# Antibody Fv variants against a DUF86 domain-containing protein

A helical glutamate, met by a leucine and a proline from VH and a tyrosine from VL, marked the site on the target, a DUF86 domain-containing protein from Aurantimicrobium. Structures were computed rather than measured, as was each verdict on whether a mutation strengthened, weakened or preserved binding.

Target sequence: MVRRAYARYVDIQQACLAIERYAAESDIDEGMKFDAIRMRPVENGEAVKGLSKAERDATPEIPWNMISGMRDHLAHRYWDTAQPIVMNAATREIPVLLVAVTNVINTSQQEERDQYQ

Starting Fv: VH: QITLKESGPTLVKPTQTLTLTCTVSGFNLSTYLMHWIRQPPGKALEWLGVIWRNGGTSYNAAFMSRLTITKDNSKNQVVLTMNNMDPVDTATYYCARSRRLPPFIDYWGQGTLVTVSS VL: DIQMTQSPSSLSASVGDRVTITCKASQDIDDYLAWYQQKPGKAPKLLIYDASNRFTGVPDRFSGSGYGTDFTFTISSLQPEDIATYFCQQYDDYPLTFGQGTKLEIK

The two are predicted to dock like this:
Amino acid sequence: MVRRAYARYVDIQQACLAIERYAAESDIDEGMKFDAIRMRPVENGEAVKGLSKAERDATPEIPWNMISGMRDHLAHRYWDTAQPIVMNAATREIPVLLVAVTNVINTSQQEERDQYQ
Amino acid sequence: QITLKESGPTLVKPTQTLTLTCTVSGFNLSTYLMHWIRQPPGKALEWLGVIWRNGGTSYNAAFMSRLTITKDNSKNQVVLTMNNMDPVDTATYYCARSRRLPPFIDYWGQGTLVTVSS
Amino acid sequence: DIQMTQSPSSLSASVGDRVTITCKASQDIDDYLAWYQQKPGKAPKLLIYDASNRFTGVPDRFSGSGYGTDFTFTISSLQPEDIATYFCQQYDDYPLTFGQGTKLEIK
């Protein structure tokens, strides 16, 4: 259980890495890119549900509003309005989220080692 | 060894400002969250506030108009300032640390009794 | 604010007895709950975190269970050194809140 919140941050990291990989793919059309990417913001939203409010508040460097915003656009019924927003976030915002989440992961691993060493 | 020690005045007059210092050792203050909690005699513990790694704070709404928490990582110190003290603020004051993930409090200071009276 | 209601407020038991203390949250807090032991004039000590995990160095006789709103803390075989006040604390959301405590005495 000490690792439950940590696993949610790893889930977010993995989803961000997948978004970056698909967004960089040059051999598929934009519709296929969107289809491959669109599940990742849903996965990020599910990972956030596994974190308490206190855990989220304790890591304010994570752009929580961006995560919920992307998920909310995909929960809406109008996919044609969601695609430009999600694809723009994949290039502009996801790299920032990835750096932030990776830093939380790395510093949390160091805190664990320091406490038990 | 992890230690937290509260220091400051033990007697304060009504309307005065209380300043308590928590001095820590055995861990890196910059990587943990620090809390202030108090316990009035014979009553439940009351959470006062937290200071996060980045220096941001959150305060209990009941006290937030009179409460300031600051820290100095280089001195291993966390400071509680509480304005306009009243006899009902008589309590043992603790500093405590927590992780971010999950944010349970794992170590407490010994506490310092602060009495507010004329 | 999340209220934590603890019962009983006091308890008297014999050495070797099984002791059970309960804590109820006013809303679902998953397993974001800790149990503390506080001896008179001393700082609280963490015993259980995440509802069921023993903290480093805590004897096996201390255990916790629960999820959501109803939580249980158990001492399987009470020892003389277990005289203390025990309280729960939630860390699902700020402000952090505490149960009012259970004063445990040995008869």

Numbering runs sequentially along each chain, not by an antibody scheme. Binder residues are labelled VH or VL, and all others belong to the target. Each design was made from and compared with the reference, the best design up to that point, initially the starting Fv.

## CDR-L3 and CDR-H3

VL Tyr94→Arg was predicted to be detrimental to binding. In the reference, this CDR-L3 tyrosine lay against target Ala54 and Asp57. Arginine might in principle have paired with the aspartate, but the variant could not be placed reliably on the target. This suggested that the ring's flat surface was more useful here than a complementary charge.

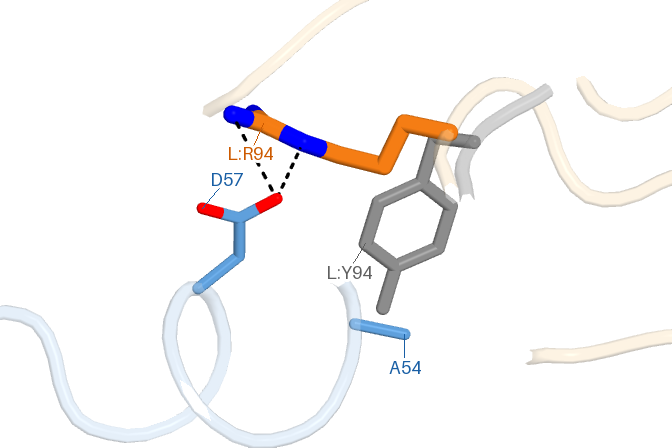
VL Tyr94→Arg, with the old side chain in gray, the new one in orange, and target Ala54 and Asp57 in blue. The close-ups each come from a single predicted structure, whose polar contacts are dashed; the text counts only contacts that most of the models share.

Predicted binding by the VH Leu101→Pro design trailed that of the reference. The leucine, in CDR-H3, had nestled against target Ala5, Tyr9 and Glu55, whereas the mutant gave no dependable model of the complex. Proline has a shorter reach, lacks a backbone NH and restricts loop shape, any of which could have spoiled the fit.

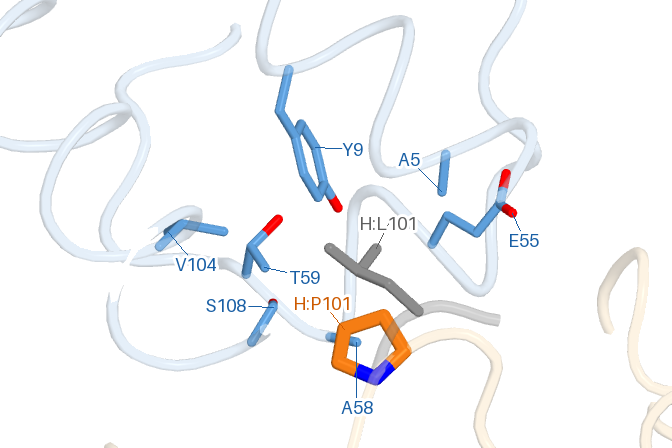
VH Leu101→Pro among target residues including Ala5, Tyr9, Glu55 and Val104.

With VH Arg97→Asp, the Fv was expected to bind less readily. The arginine, at the base of CDR-H3, had only grazed target Gln115, yet the variant's position on the target was uncertain. So slight a contact did not explain the result. Reversing the charge may have disturbed the loop or been unfavorable near an acidic surface.

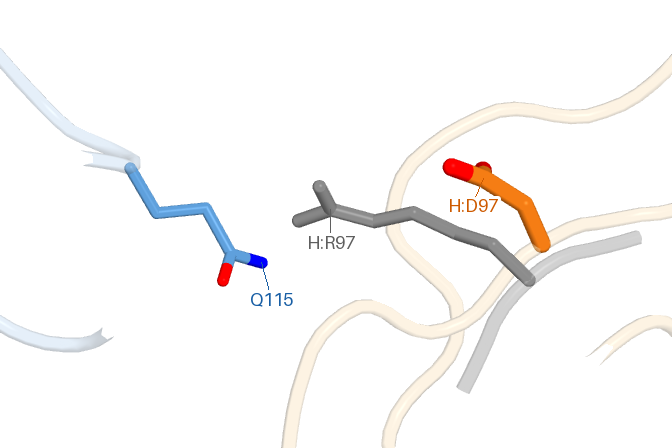
VH Arg97→Asp beside target Gln115.

VL Tyr94→Ile lowered the computed affinity. No convincing bound arrangement emerged to replace the one in which tyrosine rested on target Ala54 and Asp57. Isoleucine is hydrophobic but shorter and branched near the backbone. Taken with the arginine design, this pointed to a preference for tyrosine's shape, and the starting Fv remained the reference.

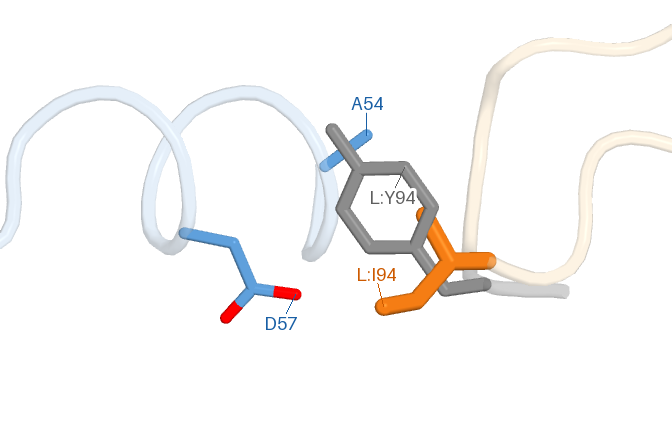
VL Tyr94→Ile with target Ala54 and Asp57.

## CDR-H2 and CDR-L2

Applied to the starting Fv, VH Arg53→Gly was predicted to benefit binding. The CDR-H2 arginine had formed a salt bridge with target Glu111 and had both touched and hydrogen-bonded to Thr107. Glycine made no lasting contact, but its neighbors adjusted. VH Tyr32 gained a hydrogen bond to Asp114, VH Trp52 reached Pro60, and VH Arg99 settled against Glu111, while VH Arg100 lost contact with Ala58.

Removing a long side chain may have let the surrounding loops seat better, outweighing the lost salt bridge. This design became the reference.

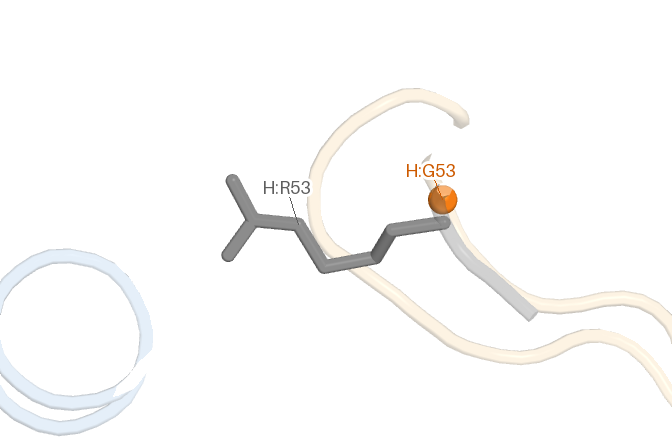
VH Arg53→Gly, with the earlier binder superimposed on the new pose and no target residue near enough to draw.

Modelled binding by the VL Phe55→Ser design fell short of the new reference. The CDR-L2 phenylalanine had leaned on target Gln115, whereas serine held no stable contact. Elsewhere, VH Leu101 lost its packing against Tyr6 and Ser108 and its backbone hydrogen bond to Glu111. The ring may therefore have helped hold the Fv at an angle that suited CDR-H3.

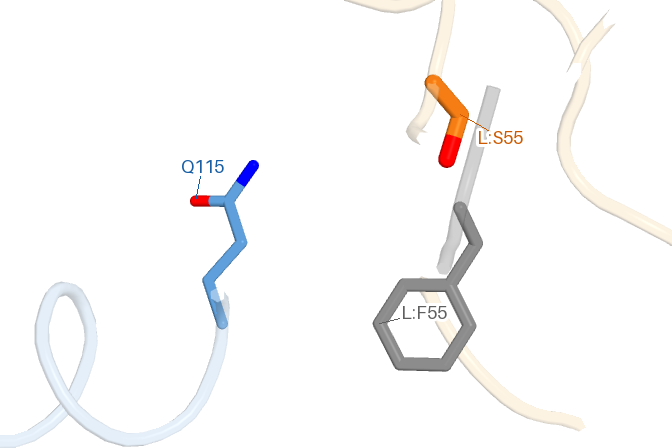
VL Phe55→Ser next to target Gln115.

## The tip of CDR-H3

Carrying VH Arg100→Leu, the Fv was predicted to bind more readily. The arginine had made a salt bridge with target Glu61, a hydrogen bond to Asn103 and a packing contact with Thr107. Leucine gave up the two polar interactions and lay against Thr59, Val104 and Thr107, keeping the backbone hydrogen bond to Glu111. The adjacent VH Leu101 also gained contact with Val104.

Valine and the threonine methyl groups offer a nonpolar patch, which leucine could plausibly cover without the cost of stripping water from a charge. The mutation was carried forward alongside VH Gly53.

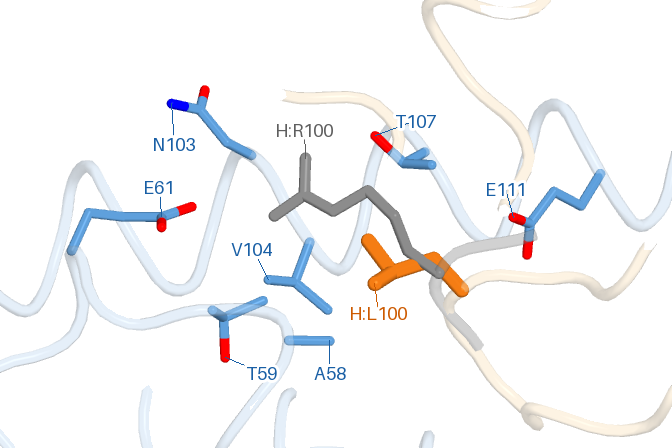
VH Arg100→Leu with target residues including Thr59, Glu61, Asn103, Val104 and Thr107.

Computed affinity went down with VH Leu101→Met. In the reference, leucine touched target Ala5, Tyr6, Tyr9, Glu55, Val104 and Ser108, and its backbone hydrogen-bonded to Ser108 and Glu111. Methionine retained the alanine, tyrosine and valine contacts but lost the rest, including both hydrogen bonds. A new salt bridge from VL Asp50 to Arg3 did not compensate. Hydrophobicity alone seemed insufficient without leucine's compact, branched shape.

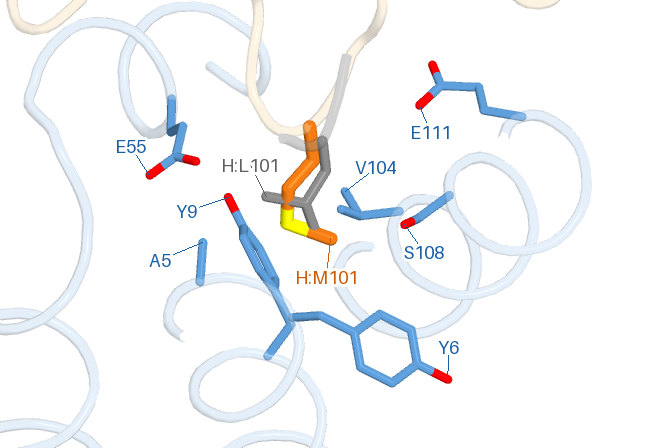
VH Leu101→Met amid target Ala5, Tyr6, Tyr9, Glu55, Val104, Ser108 and Glu111.

VH Leu101→Ser was predicted to be highly detrimental to binding. The variant had no well-defined placement on the target. A small hydroxyl-bearing side chain would probably leave the space between Ala5, Tyr6, Tyr9 and Val104 unfilled while bringing a polar group into largely nonpolar surroundings.

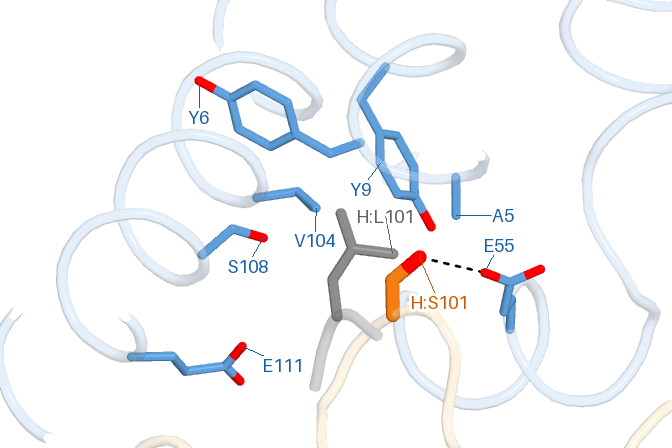
VH Leu101→Ser with target residues including Ala5, Tyr6, Tyr9 and Val104.

## CDR-H2 and the neighboring CDR-H3

Predicted binding by the VH Trp52→Arg design resembled that of the reference. Tryptophan had covered target Asp57 and Ala58, while arginine hydrogen-bonded to the Asp57 backbone and lay along Ala58 and Pro60. In addition, VH Leu100 reached Ala58, and VL Thr56 gained a hydrogen bond to the Gln115 backbone. One large side chain apparently substituted for the other, but the added contacts brought no clear advantage, and tryptophan was retained.

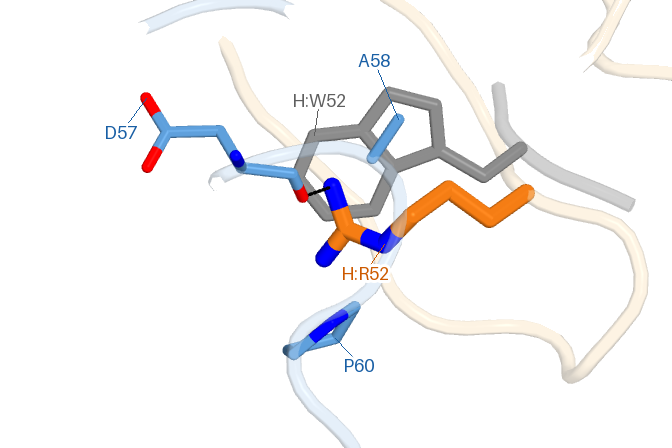
VH Trp52→Arg alongside target Asp57, Ala58 and Pro60.

With VH Leu101→Ala, the Fv was expected to bind far less readily. Leucine had bridged the target's N-terminal helix, Glu55 and the helix bearing Val104 and Ser108, but alanine yielded no trustworthy complex. Because alanine is nonpolar, the result suggested that lost volume was enough to account for much of the serine result too.

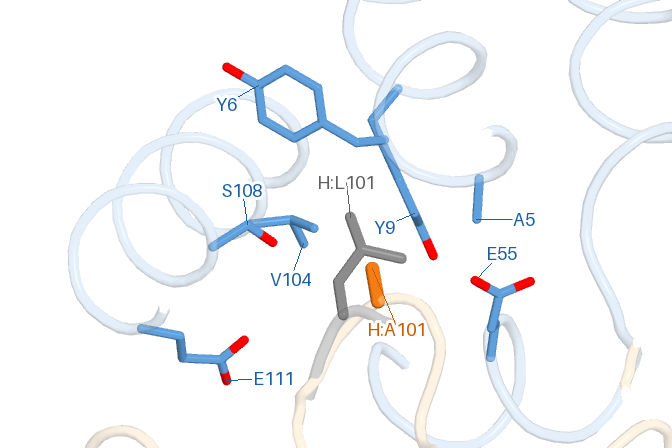
VH Leu101→Ala with target residues including Tyr6, Tyr9, Glu55, Val104 and Ser108.

## CDR-L1

VL Tyr32→Gly raised the computed affinity. The tyrosine had rested on target Ser52 and Glu55, with hydrogen bonds to Glu55 and to the backbone of Gly50 and Ser52. Glycine had no persistent partner on the target. Across the interface, however, VH Trp52 gained a hydrogen bond to the Ala58 backbone, and VH Leu100 came into contact with the same alanine.

The local losses did not explain the improvement, although removing the ring may have allowed VH to settle closer. This design became the reference.

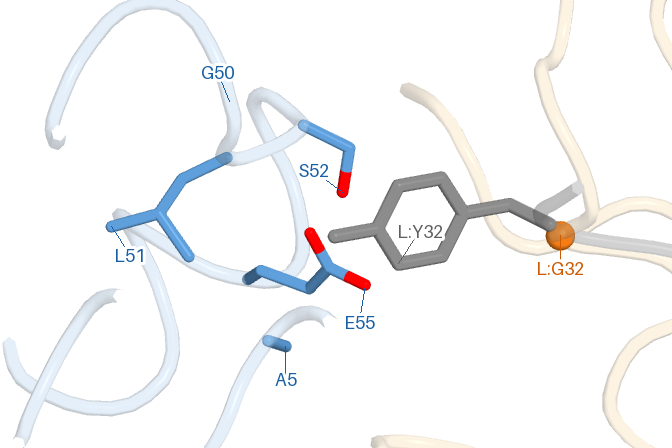
VL Tyr32→Gly with target Ala5, Gly50, Leu51, Ser52 and Glu55.

## CDR-H3 against the target helices

Modelled binding by the VH Leu100→His design fell far behind that of the reference. Leucine had covered target Ala58, Val104 and Thr107, of which histidine kept only Thr107. Histidine preserved the backbone hydrogen bond to Glu111 and added another bond to that glutamate, while VH Trp52 gained contact with Pro60. VH Leu101, however, lost Val104. As with arginine at this position, polar bonds appeared to be a poor exchange for covering the nonpolar patch.

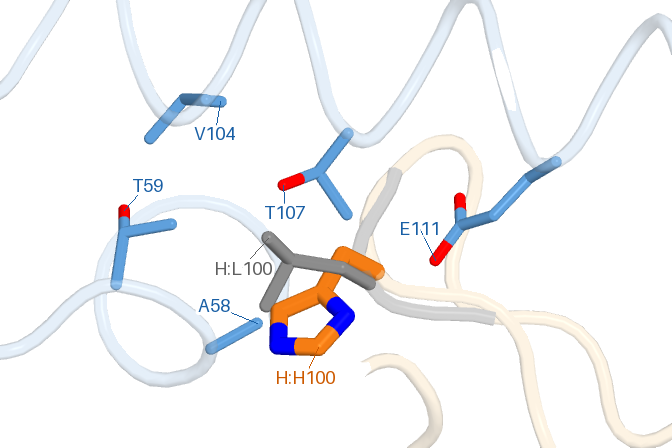
VH Leu100→His with target Ala58, Thr59, Val104, Thr107 and Glu111.

VH Pro103→Gly was predicted to be severely detrimental to binding. The proline had touched only target Glu55, yet the glycine variant could not be positioned with confidence. That contact seemed too modest to account for the loss. Exchanging the most constrained residue for the most flexible may have loosened the loop presenting VH Leu100 and VH Leu101.

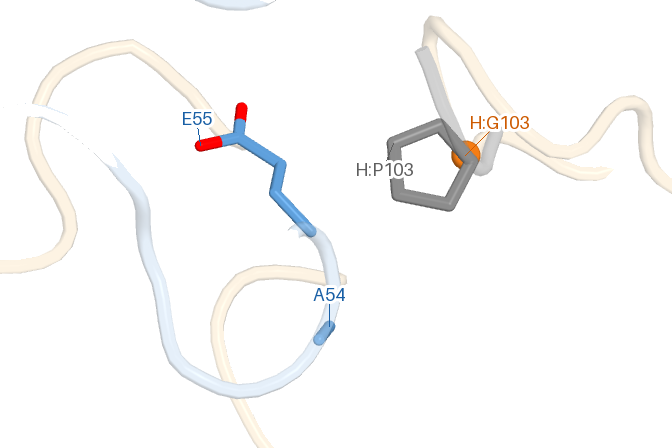
VH Pro103→Gly, overlaid on the earlier design's pose, with target Ala54 and Glu55.

Bearing VH Arg99→Tyr, the Fv was predicted to bind much less readily. The arginine had lain against target Glu111, formed salt bridges with Glu111 and Glu112, and hydrogen-bonded to Gln115. No reliable binding mode was found with tyrosine, probably because a neutral ring could not replace a positive charge beside two glutamates. The reference was unchanged.

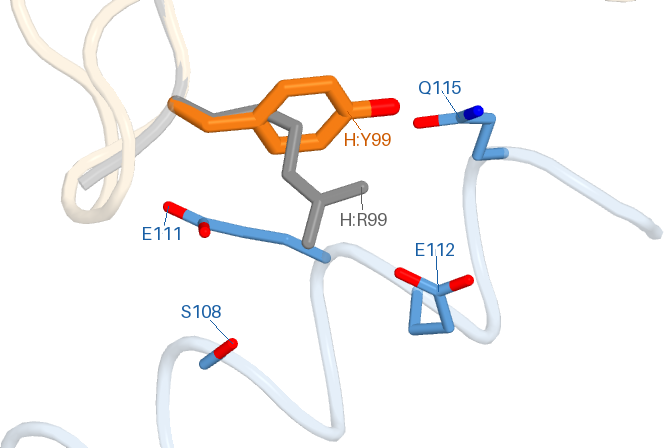
VH Arg99→Tyr, overlaid on the earlier design's pose, with target Ser108, Glu111, Glu112 and Gln115.

## The whole interface

The best design combined VH Arg53→Gly, VH Arg100→Leu and VL Tyr32→Gly. Its predicted binding was far better than that of the starting Fv, and its interface was modelled with moderate confidence.

Final Fv: VH: QITLKESGPTLVKPTQTLTLTCTVSGFNLSTYLMHWIRQPPGKALEWLGVIWGNGGTSYNAAFMSRLTITKDNSKNQVVLTMNNMDPVDTATYYCARSRLLPPFIDYWGQGTLVTVSS VL: DIQMTQSPSSLSASVGDRVTITCKASQDIDDGLAWYQQKPGKAPKLLIYDASNRFTGVPDRFSGSGYGTDFTFTISSLQPEDIATYFCQQYDDYPLTFGQGTKLEIK

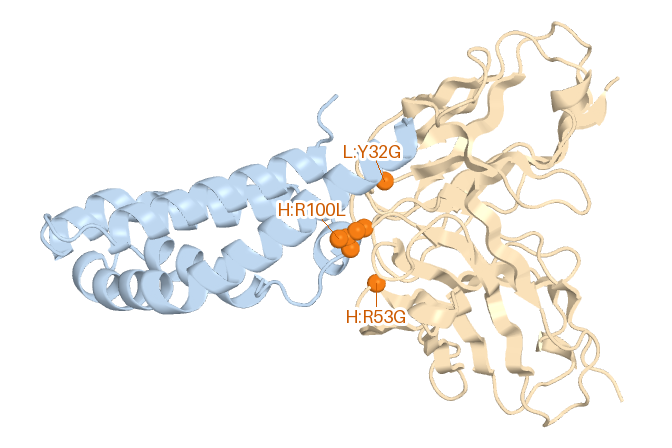
The final complex, with the target in pale blue, the Fv in pale orange and the side chains that differ from the start as orange spheres.

Overall, the predictions favored an interface carried by CDR-H3. They called for a positive side chain at VH 99 facing Glu111 and Glu112, an aliphatic one at VH 100 over Ala58, Val104 and Thr107, and a rigid proline at VH 103. At VH 101, between Ala5, Tyr9 and Val104, leucine outranked every alternative tried. Around this core, they favored aromatic rings at VL 55 and VL 94 and glycine over the original bulky residues at VH 53 and VL 32, while VH 52 accepted tryptophan or arginine.

The changes to avoid, by the same predictions, were shrinking or reshaping VH Leu101, placing polar side chains at VH 100, making VH 103 flexible, neutralizing VH 99 and reversing the charge at VH 97. Extra hydrogen bonds or salt bridges appeared to matter less than a close fit of the two CDR-H3 leucines.